# Shaping a minibinder around a loop phenylalanine of YbhF

A phenylalanine sat in a loop of the target, with side chains from both helices of a 63-residue minibinder gathered around its ring. The target was YbhF, a putative ABC transporter ATP-binding protein from Lactobacillaceae, and the sequence used may represent just one domain of it.

Target sequence: MKRQQIIQVQDLTKKYLINLHENGIGQRIKNLFHPKVKDLIAVNSISFSVYEGESVGFIGQNGAGKTTTIKMLTGTLYPSSGYCRVSGFNPSDQSNDFKRSIAVVMGNKSQLFPDLTPRDYLNLLKVIYEIDDSVFDKTLTRVSHMLNIEDKLDIQTRKLSLGERMKMEFLAGIIIQPKILFLDEPTIGLDVISKRDIRNFLIDLNKQENITIFLTSHDMEDIITVCDRLLIMDKGDLIWNGSTQELINKFKGVKYISFTKEELFDKKKLIYEIVKETDTTITIKVPNNKLESEITRLSKERQGTNYKINELKIEDTRGAS

Starting binder sequence: MLKPDPNETPEEKAERQRKKAIANIKMILRNIKKMIDNDDDDVDLDIVKLKLDLAITLYDMFI

Computed backbone of the complex, before any changes:
Amino acid sequence: MKRQQIIQVQDLTKKYLINLHENGIGQRIKNLFHPKVKDLIAVNSISFSVYEGESVGFIGQNGAGKTTTIKMLTGTLYPSSGYCRVSGFNPSDQSNDFKRSIAVVMGNKSQLFPDLTPRDYLNLLKVIYEIDDSVFDKTLTRVSHMLNIEDKLDIQTRKLSLGERMKMEFLAGIIIQPKILFLDEPTIGLDVISKRDIRNFLIDLNKQENITIFLTSHDMEDIITVCDRLLIMDKGDLIWNGSTQELINKFKGVKYISFTKEELFDKKKLIYEIVKETDTTITIKVPNNKLESEITRLSKERQGTNYKINELKIEDTRGAS
Amino acid sequence: MLKPDPNETPEEKAERQRKKAIANIKMILRNIKKMIDNDDDDVDLDIVKLKLDLAITLYDMFI
Repeated sequence: MKRQQIIQVQDLTKKYLINLHENGIGQRIKNLFHPKVKDLIAVNSISFSVYEGESVGFIGQNGAGKTTTIKMLTGTLYPSSGYCRVSGFNPSDQSNDFKRSIAVVMGNKSQLFPDLTPRDYLNLLKVIYEIDDSVFDKTLTRVSHMLNIEDKLDIQTRKLSLGERMKMEFLAGIIIQPKILFLDEPTIGLDVISKRDIRNFLIDLNKQENITIFLTSHDMEDIITVCDRLLIMDKGDLIWNGSTQELINKFKGVKYISFTKEELFDKKKLIYEIVKETDTTITIKVPNNKLESEITRLSKERQGTNYKINELKIEDTRGAS
Repeated sequence: MLKPDPNETPEEKAERQRKKAIANIKMILRNIKKMIDNDDDDVDLDIVKLKLDLAITLYDMFI
């Protein structure tokens, strides 16, 4: 069968008008008569497509436009301009058929009811979405098993761990049988075991049920493990659209580690070439296949050294100069 | 989960569903009120809207 475009985005733009404020009452009175406004462009004419059954990572720094884009794709935010179709619908119409075709799971925003059990909440969704009894029971059994939470369905939600509650958010999203799963930082704040369970669950959903996944995360293991294709946002622009492997191949070779110097600094303990040094920071060039071992070594050296790793910056060879 | 009485009339089923819908609407509204009354400044309006939509849907379907 020919795969269909399930997300179609062309020249999608979101901008906000902001008032330019100055201190002082005289300036505030002047602004009432002659207001100064400026466009803040959160998403700047981006274009891309996603095909049915793809697993797509949507990455970038905070403020790059990721959450704004997801909100436009899910219909909770109207675009300023451009064309957007998701599962054949205009998300802004918020039709019942559109809402049934998608699920949104956000790591920092719970849709659960603390005083209900997860089973109570799932039964509420069953009624609202008019889910067939046989489909509901089959999906509930399968997904609760995949997430290893069968024995937690009758425990009041407020008593569940954060990881368990996150797994219930996924179950609630999937029970409605969506075509697309939108995930906004779905593993944030979770322990290592819960993150691994969720990654394996997403892989299985995508491979076995052909569900389309659209994922943002700052945890690169989520992206590399789950996503076959990447979209990269920078300052409202879409600067990359390609396979995960293609991006990895493009930036093979070296990475740059930057860290803060302590008061007593000993360059002789560094193994790899220093490429940049300021009064407060050092940047070293590390072969990609040695990156993990060097990060580990630098971390162990902290107990007996004058180095701190405040921030790991991973830059491609083109961005390093 | 308890199964409904298999001999239930359509009228009895409708009343049972209506009572359940009312109870769920009340639970949803109480949860929204607790979210707003919490001293936490960070009330998420998107979540409030989602939960209100659930309550309105129940009302339209059963009330």

The structures and binding effects described here, however plausible, were computed rather than measured.

The phenylalanine was Phe113, and its loop also carried Lys109, Gln111 and Asp115. Nearby, a target helix presented a hydrophobic patch made of Leu124, Val127 and Ile128. Each design below was built from the best one so far, called the parent, and compared with it.

## 1. D44L

What was modeled first was D44L, and it appeared to impair binding severely. In the parent, Asp44 sat in the loop between the binder's helices, where it lay against the target's Lys109 and formed a salt bridge with it.

Leucine is similarly branched but uncharged, and the variant could not be placed on the target with confidence. Losing the charge pair was the likeliest cause. Asp44 stayed.

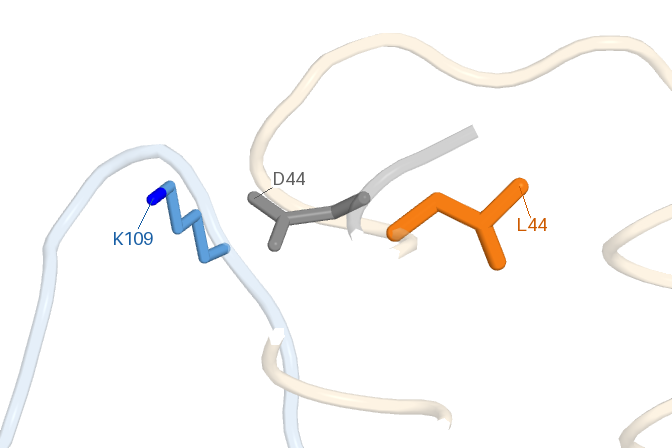
D44L laid onto the parent's pose beside the target's Lys109, with the old side chain in gray, the new one in orange and the target residue in blue. Dashes in these pictures mark polar contacts in a single prediction; only those that persist from model to model count as bonds in the text.

## 2. L58I and M61E

The prediction for L58I with M61E was that they probably made a far worse binder. Both positions lay on the binder's second helix, where Leu58 had rested on the target's Leu124 and Ile128, and Met61 on its Glu130.

No reliable bound arrangement emerged. A glutamate at 61 may have repelled Glu130, and isoleucine, which branches closer to the backbone than leucine, may have fitted the hydrophobic patch poorly. Their effects could not be separated, and neither replacement was kept.

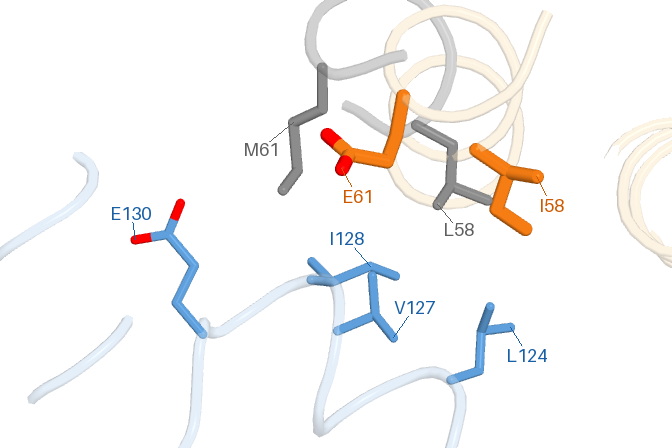
L58I and M61E with the target's Leu124, Val127, Ile128 and Glu130.

## 3. I28T

Predicted engagement of the target by the I28T variant waned sharply. Ile28, on the binder's first helix, had pressed against the ring of the target's Phe113.

Threonine keeps the branching of isoleucine but is shorter and carries a hydroxyl group. It plausibly offered the ring too little nonpolar surface, although the modeled complex was too uncertain to show this. The parent was retained.

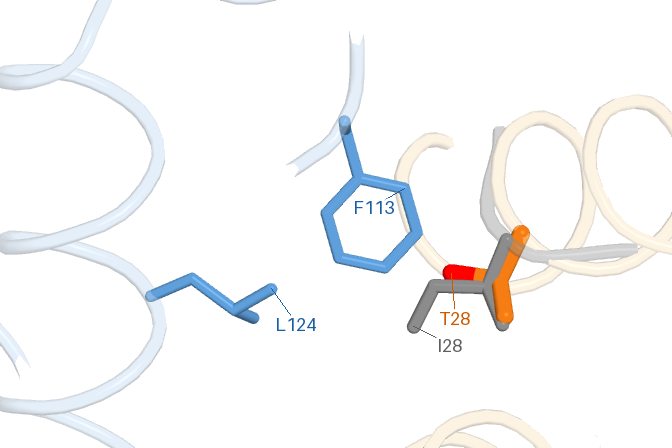
I28T laid onto the parent's pose, with the target's Phe113 and Leu124.

## 4. I28L and D46Q

Modeled together, I28L and D46Q appeared to weaken binding greatly. In the parent, Ile28 met the target's Phe113, while Asp46, early in the second helix, formed salt bridges with the target's Lys71 and Lys109.

Leucine preserved the hydrophobicity of position 28 but changed its shape, and glutamine removed the negative charge facing the lysines. Either change, or both, could explain why the variant found no convincing position on the target. Both were dropped.

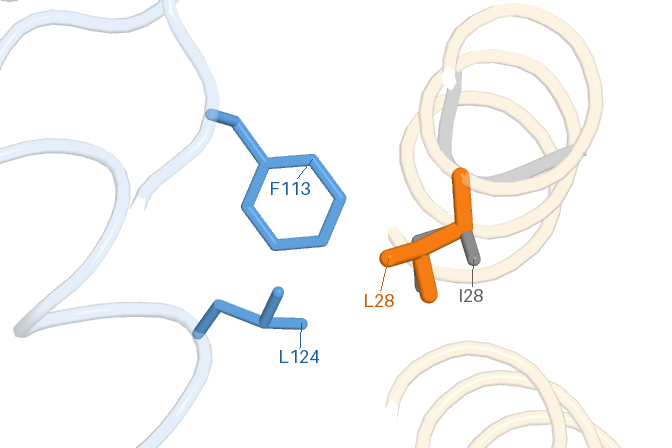
I28L laid onto the parent's pose, near the target's Phe113 and Leu124.

## 5. I56L

For I56L, the computed verdict was probably a better binder. Position 56 lay on the binder's second helix, and neither isoleucine nor leucine made a lasting contact with the target there, so the contacts did not explain the gain.

Leucine generally suits a helix better than isoleucine does, and it may have steadied the binder's own fold. This design became the parent.

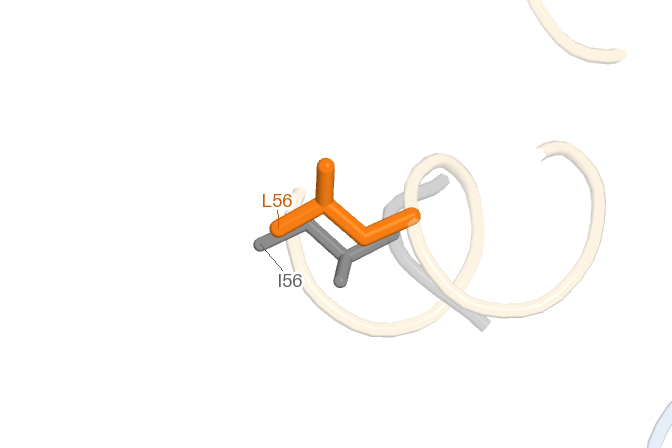
I56L, with no target residue close enough to be drawn.

## 6. M61W

With M61W, predicted engagement of the target fell steeply. Met61, near the end of the binder's second helix, had lain against the target's Glu130, and the tryptophan variant gave no trustworthy complex.

Methionine is slender and flexible, whereas tryptophan carries a broad, rigid ring system. The site may have needed an adaptable, uncharged side chain, a reading that also fitted the earlier design containing M61E. Met61 stayed.

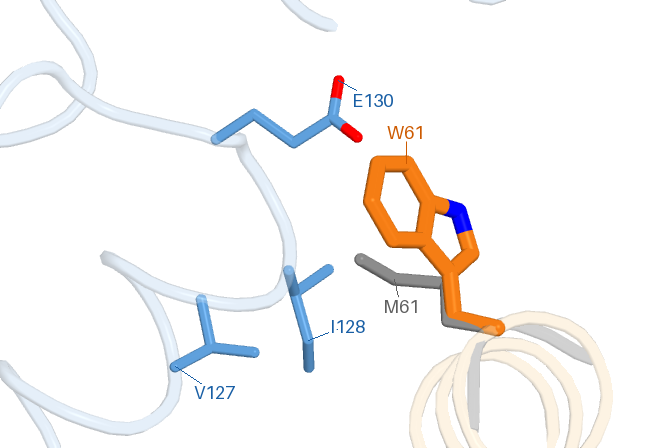
M61W laid onto the parent's pose, with the target's Val127, Ile128 and Glu130.

## 7. I28M

The replacement modeled here was I28M, and it appeared to impair binding. Like isoleucine, Met28 touched the target's Phe113, and it also reached Leu124. Elsewhere, the binder's Asp46 gained contact with the target's Thr76, and its Ile47 with Gln111.

However, the salt bridges from binder Lys34 to target Asp115 and from binder Asp46 to target Lys109 disappeared, as did the contact of Met61 with the target's Glu130. The longer side chain may have nudged the binder out of register. Taken with the threonine and leucine designs, this suggested that the particular shape of isoleucine mattered, and Ile28 was retained.

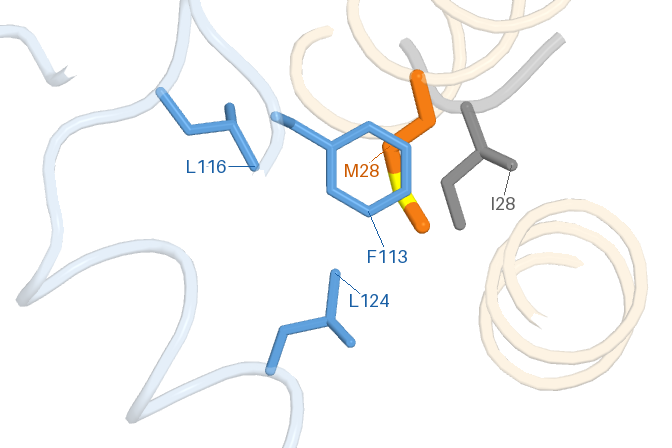
I28M with the target's Phe113, Leu116 and Leu124.

## 8. N24V and L50S

N24V with L50S came out of the prediction as probably a much poorer binder. On the first helix, Val24 rested on the target's Leu124, as asparagine had. On the second, Leu50 had lain against the target's Gln111, and Ser50 formed a hydrogen bond with it instead. The binder's Asp46 also lost its salt bridge to Lys109 of the target.

A hydrogen bond that competes with water may have been poor compensation for the bulk of leucine, but neither replacement was tested alone. Neither was carried forward.

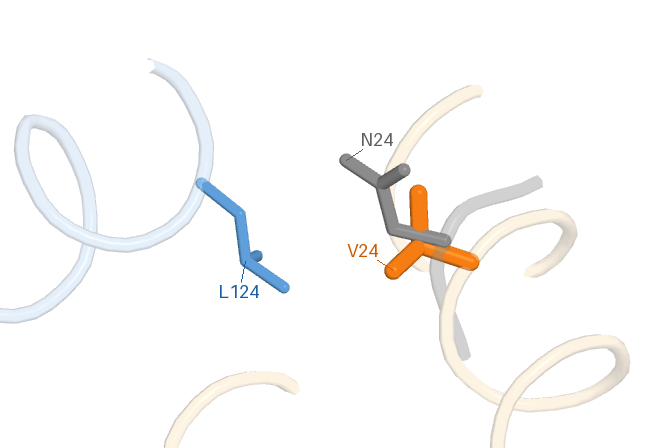
N24V beside the target's Leu124.

## 9. K51I and L54V

Computed engagement by the variant carrying K51I and L54V dropped a long way. In the parent's second helix, Lys51 lay along the target's Gln111 and Phe113 and donated a hydrogen bond to the backbone of Leu112. The binder's Leu54 spanned the target's Phe113 and Ile128.

The variant had no dependable placement. An isoleucine side chain could not supply that hydrogen bond, valine had less reach than leucine, and both are less comfortable in a helix. Any of these might have contributed, and the parent stood.

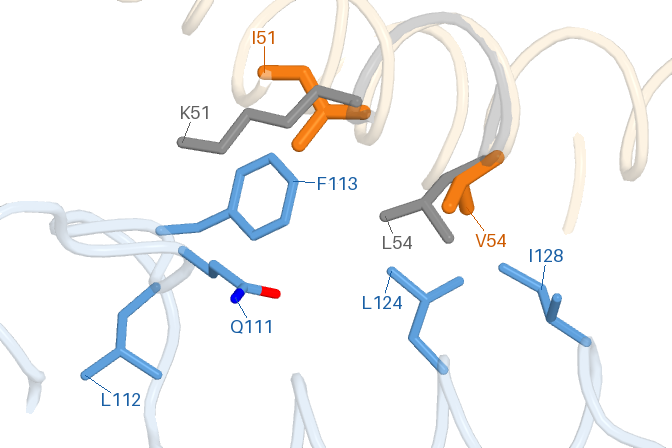
K51I and L54V laid onto the parent's pose, with the target's Gln111, Leu112, Phe113, Leu124 and Ile128.

## 10. K51M

When K51M was modeled, it appeared to impair binding severely. Methionine can mimic the long nonpolar stem that Lys51 laid against the target's Gln111 and Phe113, but it lacks the charged amino group that bonded to the Leu112 backbone.

Again the binder could not be positioned reliably. Since this replacement came alone, it pointed to the tip of the lysine as important, in agreement with the K51I design. Lys51 stayed.

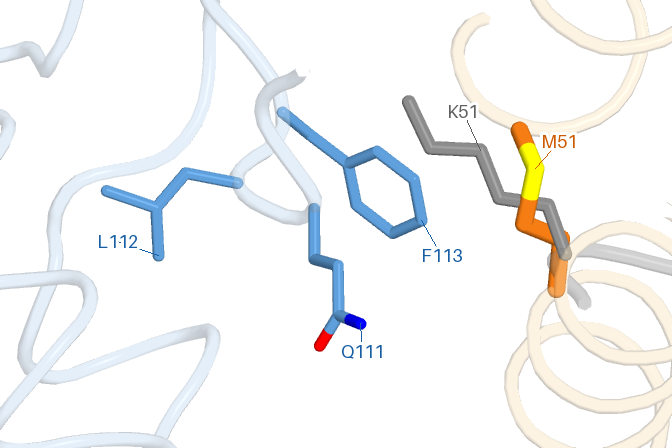
K51M with the target's Gln111, Leu112 and Phe113.

## 11. N31Y and L54M

The forecast for N31Y with L54M was probably a better binder. On the first helix, Asn31 had touched the target's Phe113, and Tyr31 extended that contact to Pro114. On the second, Met54 kept the contact leucine had made with the target's Ile128 but traded Phe113 for Leu124. Meanwhile, the hydrogen bond from the binder's Lys51 moved along the target backbone, from Leu112 to Gln111.

Aromatic rings often sit well against phenylalanine and proline, and a flexible methionine can settle into a hydrophobic patch. Either could have supplied the gain, and both passed into the new parent.

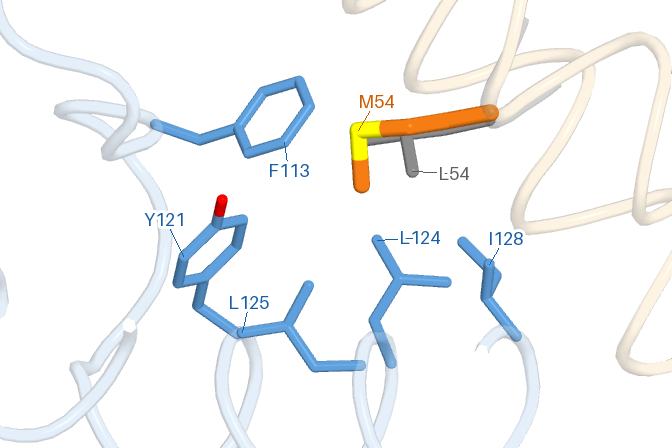
L54M with the target's Phe113, Tyr121, Leu124, Leu125 and Ile128.

## 12. K20N

Predicted engagement of the target by the K20N variant intensified. Neither lysine nor asparagine at this position on the binder's first helix touched the target consistently, which left the result unexplained by contacts.

Removing a positive charge from a stretch rich in lysine and arginine might have eased repulsion within the binder. K20N was carried forward alongside N31Y, L54M and I56L.

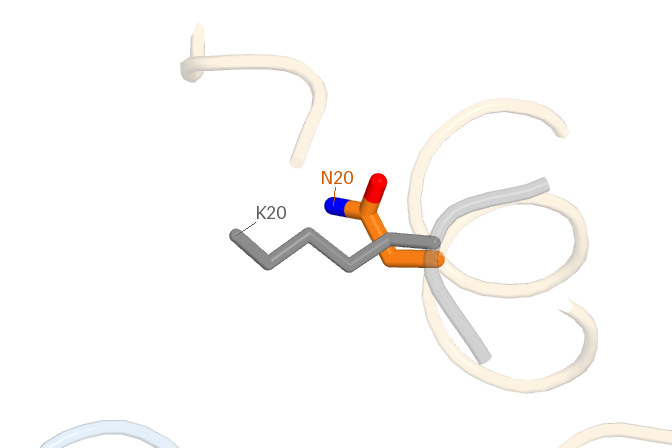
K20N, with no target residue near enough to be shown.

## 13. T57Y

What was modeled in this case was T57Y, and it appeared to weaken binding greatly. Thr57, on the binder's second helix, had only grazed the target's Ile128. Tyr57 pressed against the target's Asn96 and Ile128 and formed hydrogen bonds with Arg100, Glu130 and the Ile128 backbone. The binder's Met61, one turn along, lost its contact with Glu130.

The richer set of contacts gave little warning of the outcome. Perhaps the ring displaced Met61, or covered polar groups that were better off in water. Thr57 was retained.

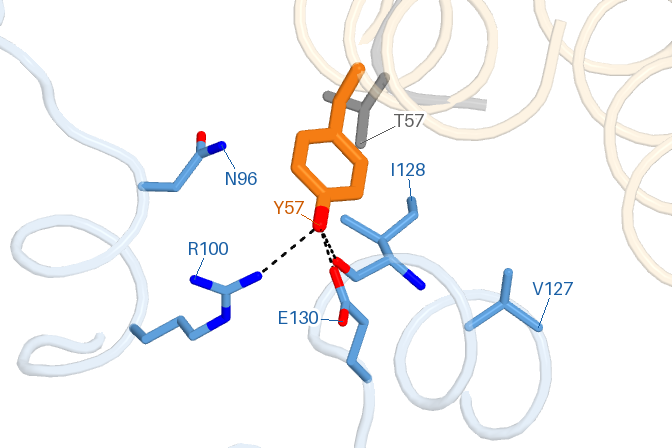
T57Y with the target's Asn96, Arg100, Val127, Ile128 and Glu130.

## 14. N24H

N24H was, by prediction, probably a neutral change. His24 on the binder's first helix leaned on the target's Leu124, just as Asn24 had.

Both side chains are polar with a flat end, and the larger ring found no new partner, which may be why they seemed interchangeable. The parent kept Asn24.

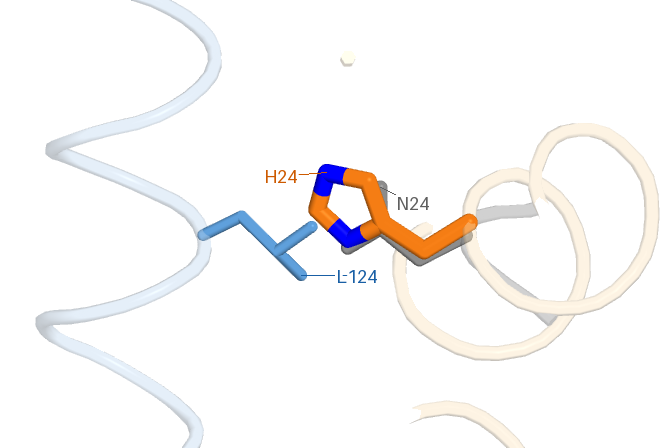
N24H beside the target's Leu124.

## 15. M54F

Modeled engagement of the target by the M54F variant persisted essentially unchanged. The binder's Met54 had touched the target's Leu124 and Ile128. Phe54 kept Ile128 and met Tyr121 and Leu125 in place of Leu124.

The patch seemed able to accommodate either large hydrophobic side chain, with the new contacts roughly offsetting what was lost. Met54 stayed.

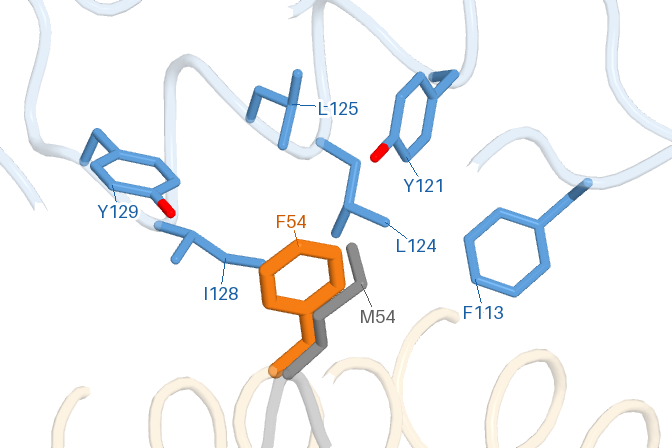
M54F with the target's Phe113, Tyr121, Leu124, Leu125, Ile128 and Tyr129.

## The best design and what the target favored

The best design overall was design 12, which carried K20N, N31Y, L54M and I56L. It was predicted to bind far better than the starting design, and its interface was modeled with confidence.

Final binder sequence: MLKPDPNETPEEKAERQRKNAIANIKMILRYIKKMIDNDDDDVDLDIVKLKLDMALTLYDMFI

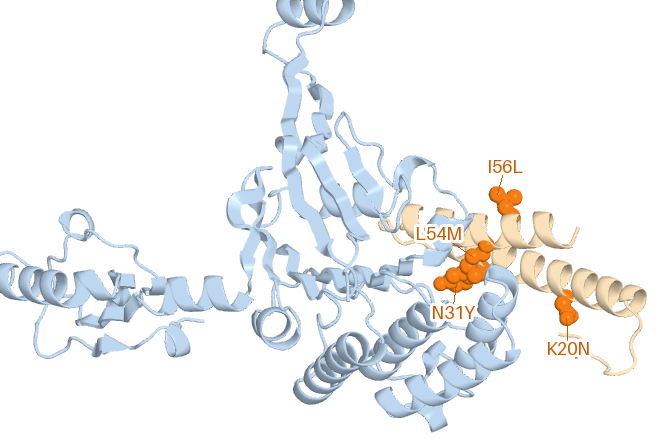
The whole final complex, with the target in pale blue, the binder in pale orange and the side chains that differ from the start as orange spheres.

The predictions favored a closely fitted, largely nonpolar surround for the target's Phe113, supplied by the binder's Met27, Ile28, Tyr31 and the stem of Lys51. Isoleucine was the preferred residue at 28, since every design that replaced it fared worse. Over the target's Leu124, Val127 and Ile128, the best design placed the hydrophobic Met54, Leu58 and Phe62. Position 54 accepted phenylalanine about as well as methionine, while the benefit of Tyr31 and Met54 was seen only as a pair.

Around that core, the predictions favored specific polar partners: a lysine at binder position 51 to bond with the backbone of the target loop, and an aspartate at 44 to pair with the target's Lys109. The binder's Asp46 also paired with Lys109, and its Lys34 with Asp115, though neither was tested alone and Lys34 lay close to the like charge of the target's Arg158. Away from the interface, Leu56 and Asn20 each improved predicted binding.

The changes to avoid, on these predictions, were removing the charge at binder position 44 or 51 and placing a bulky aromatic ring at 57 or 61. Glutamine at 46, serine at 50 and glutamate at 61 were also suspect, although each appeared only alongside another replacement.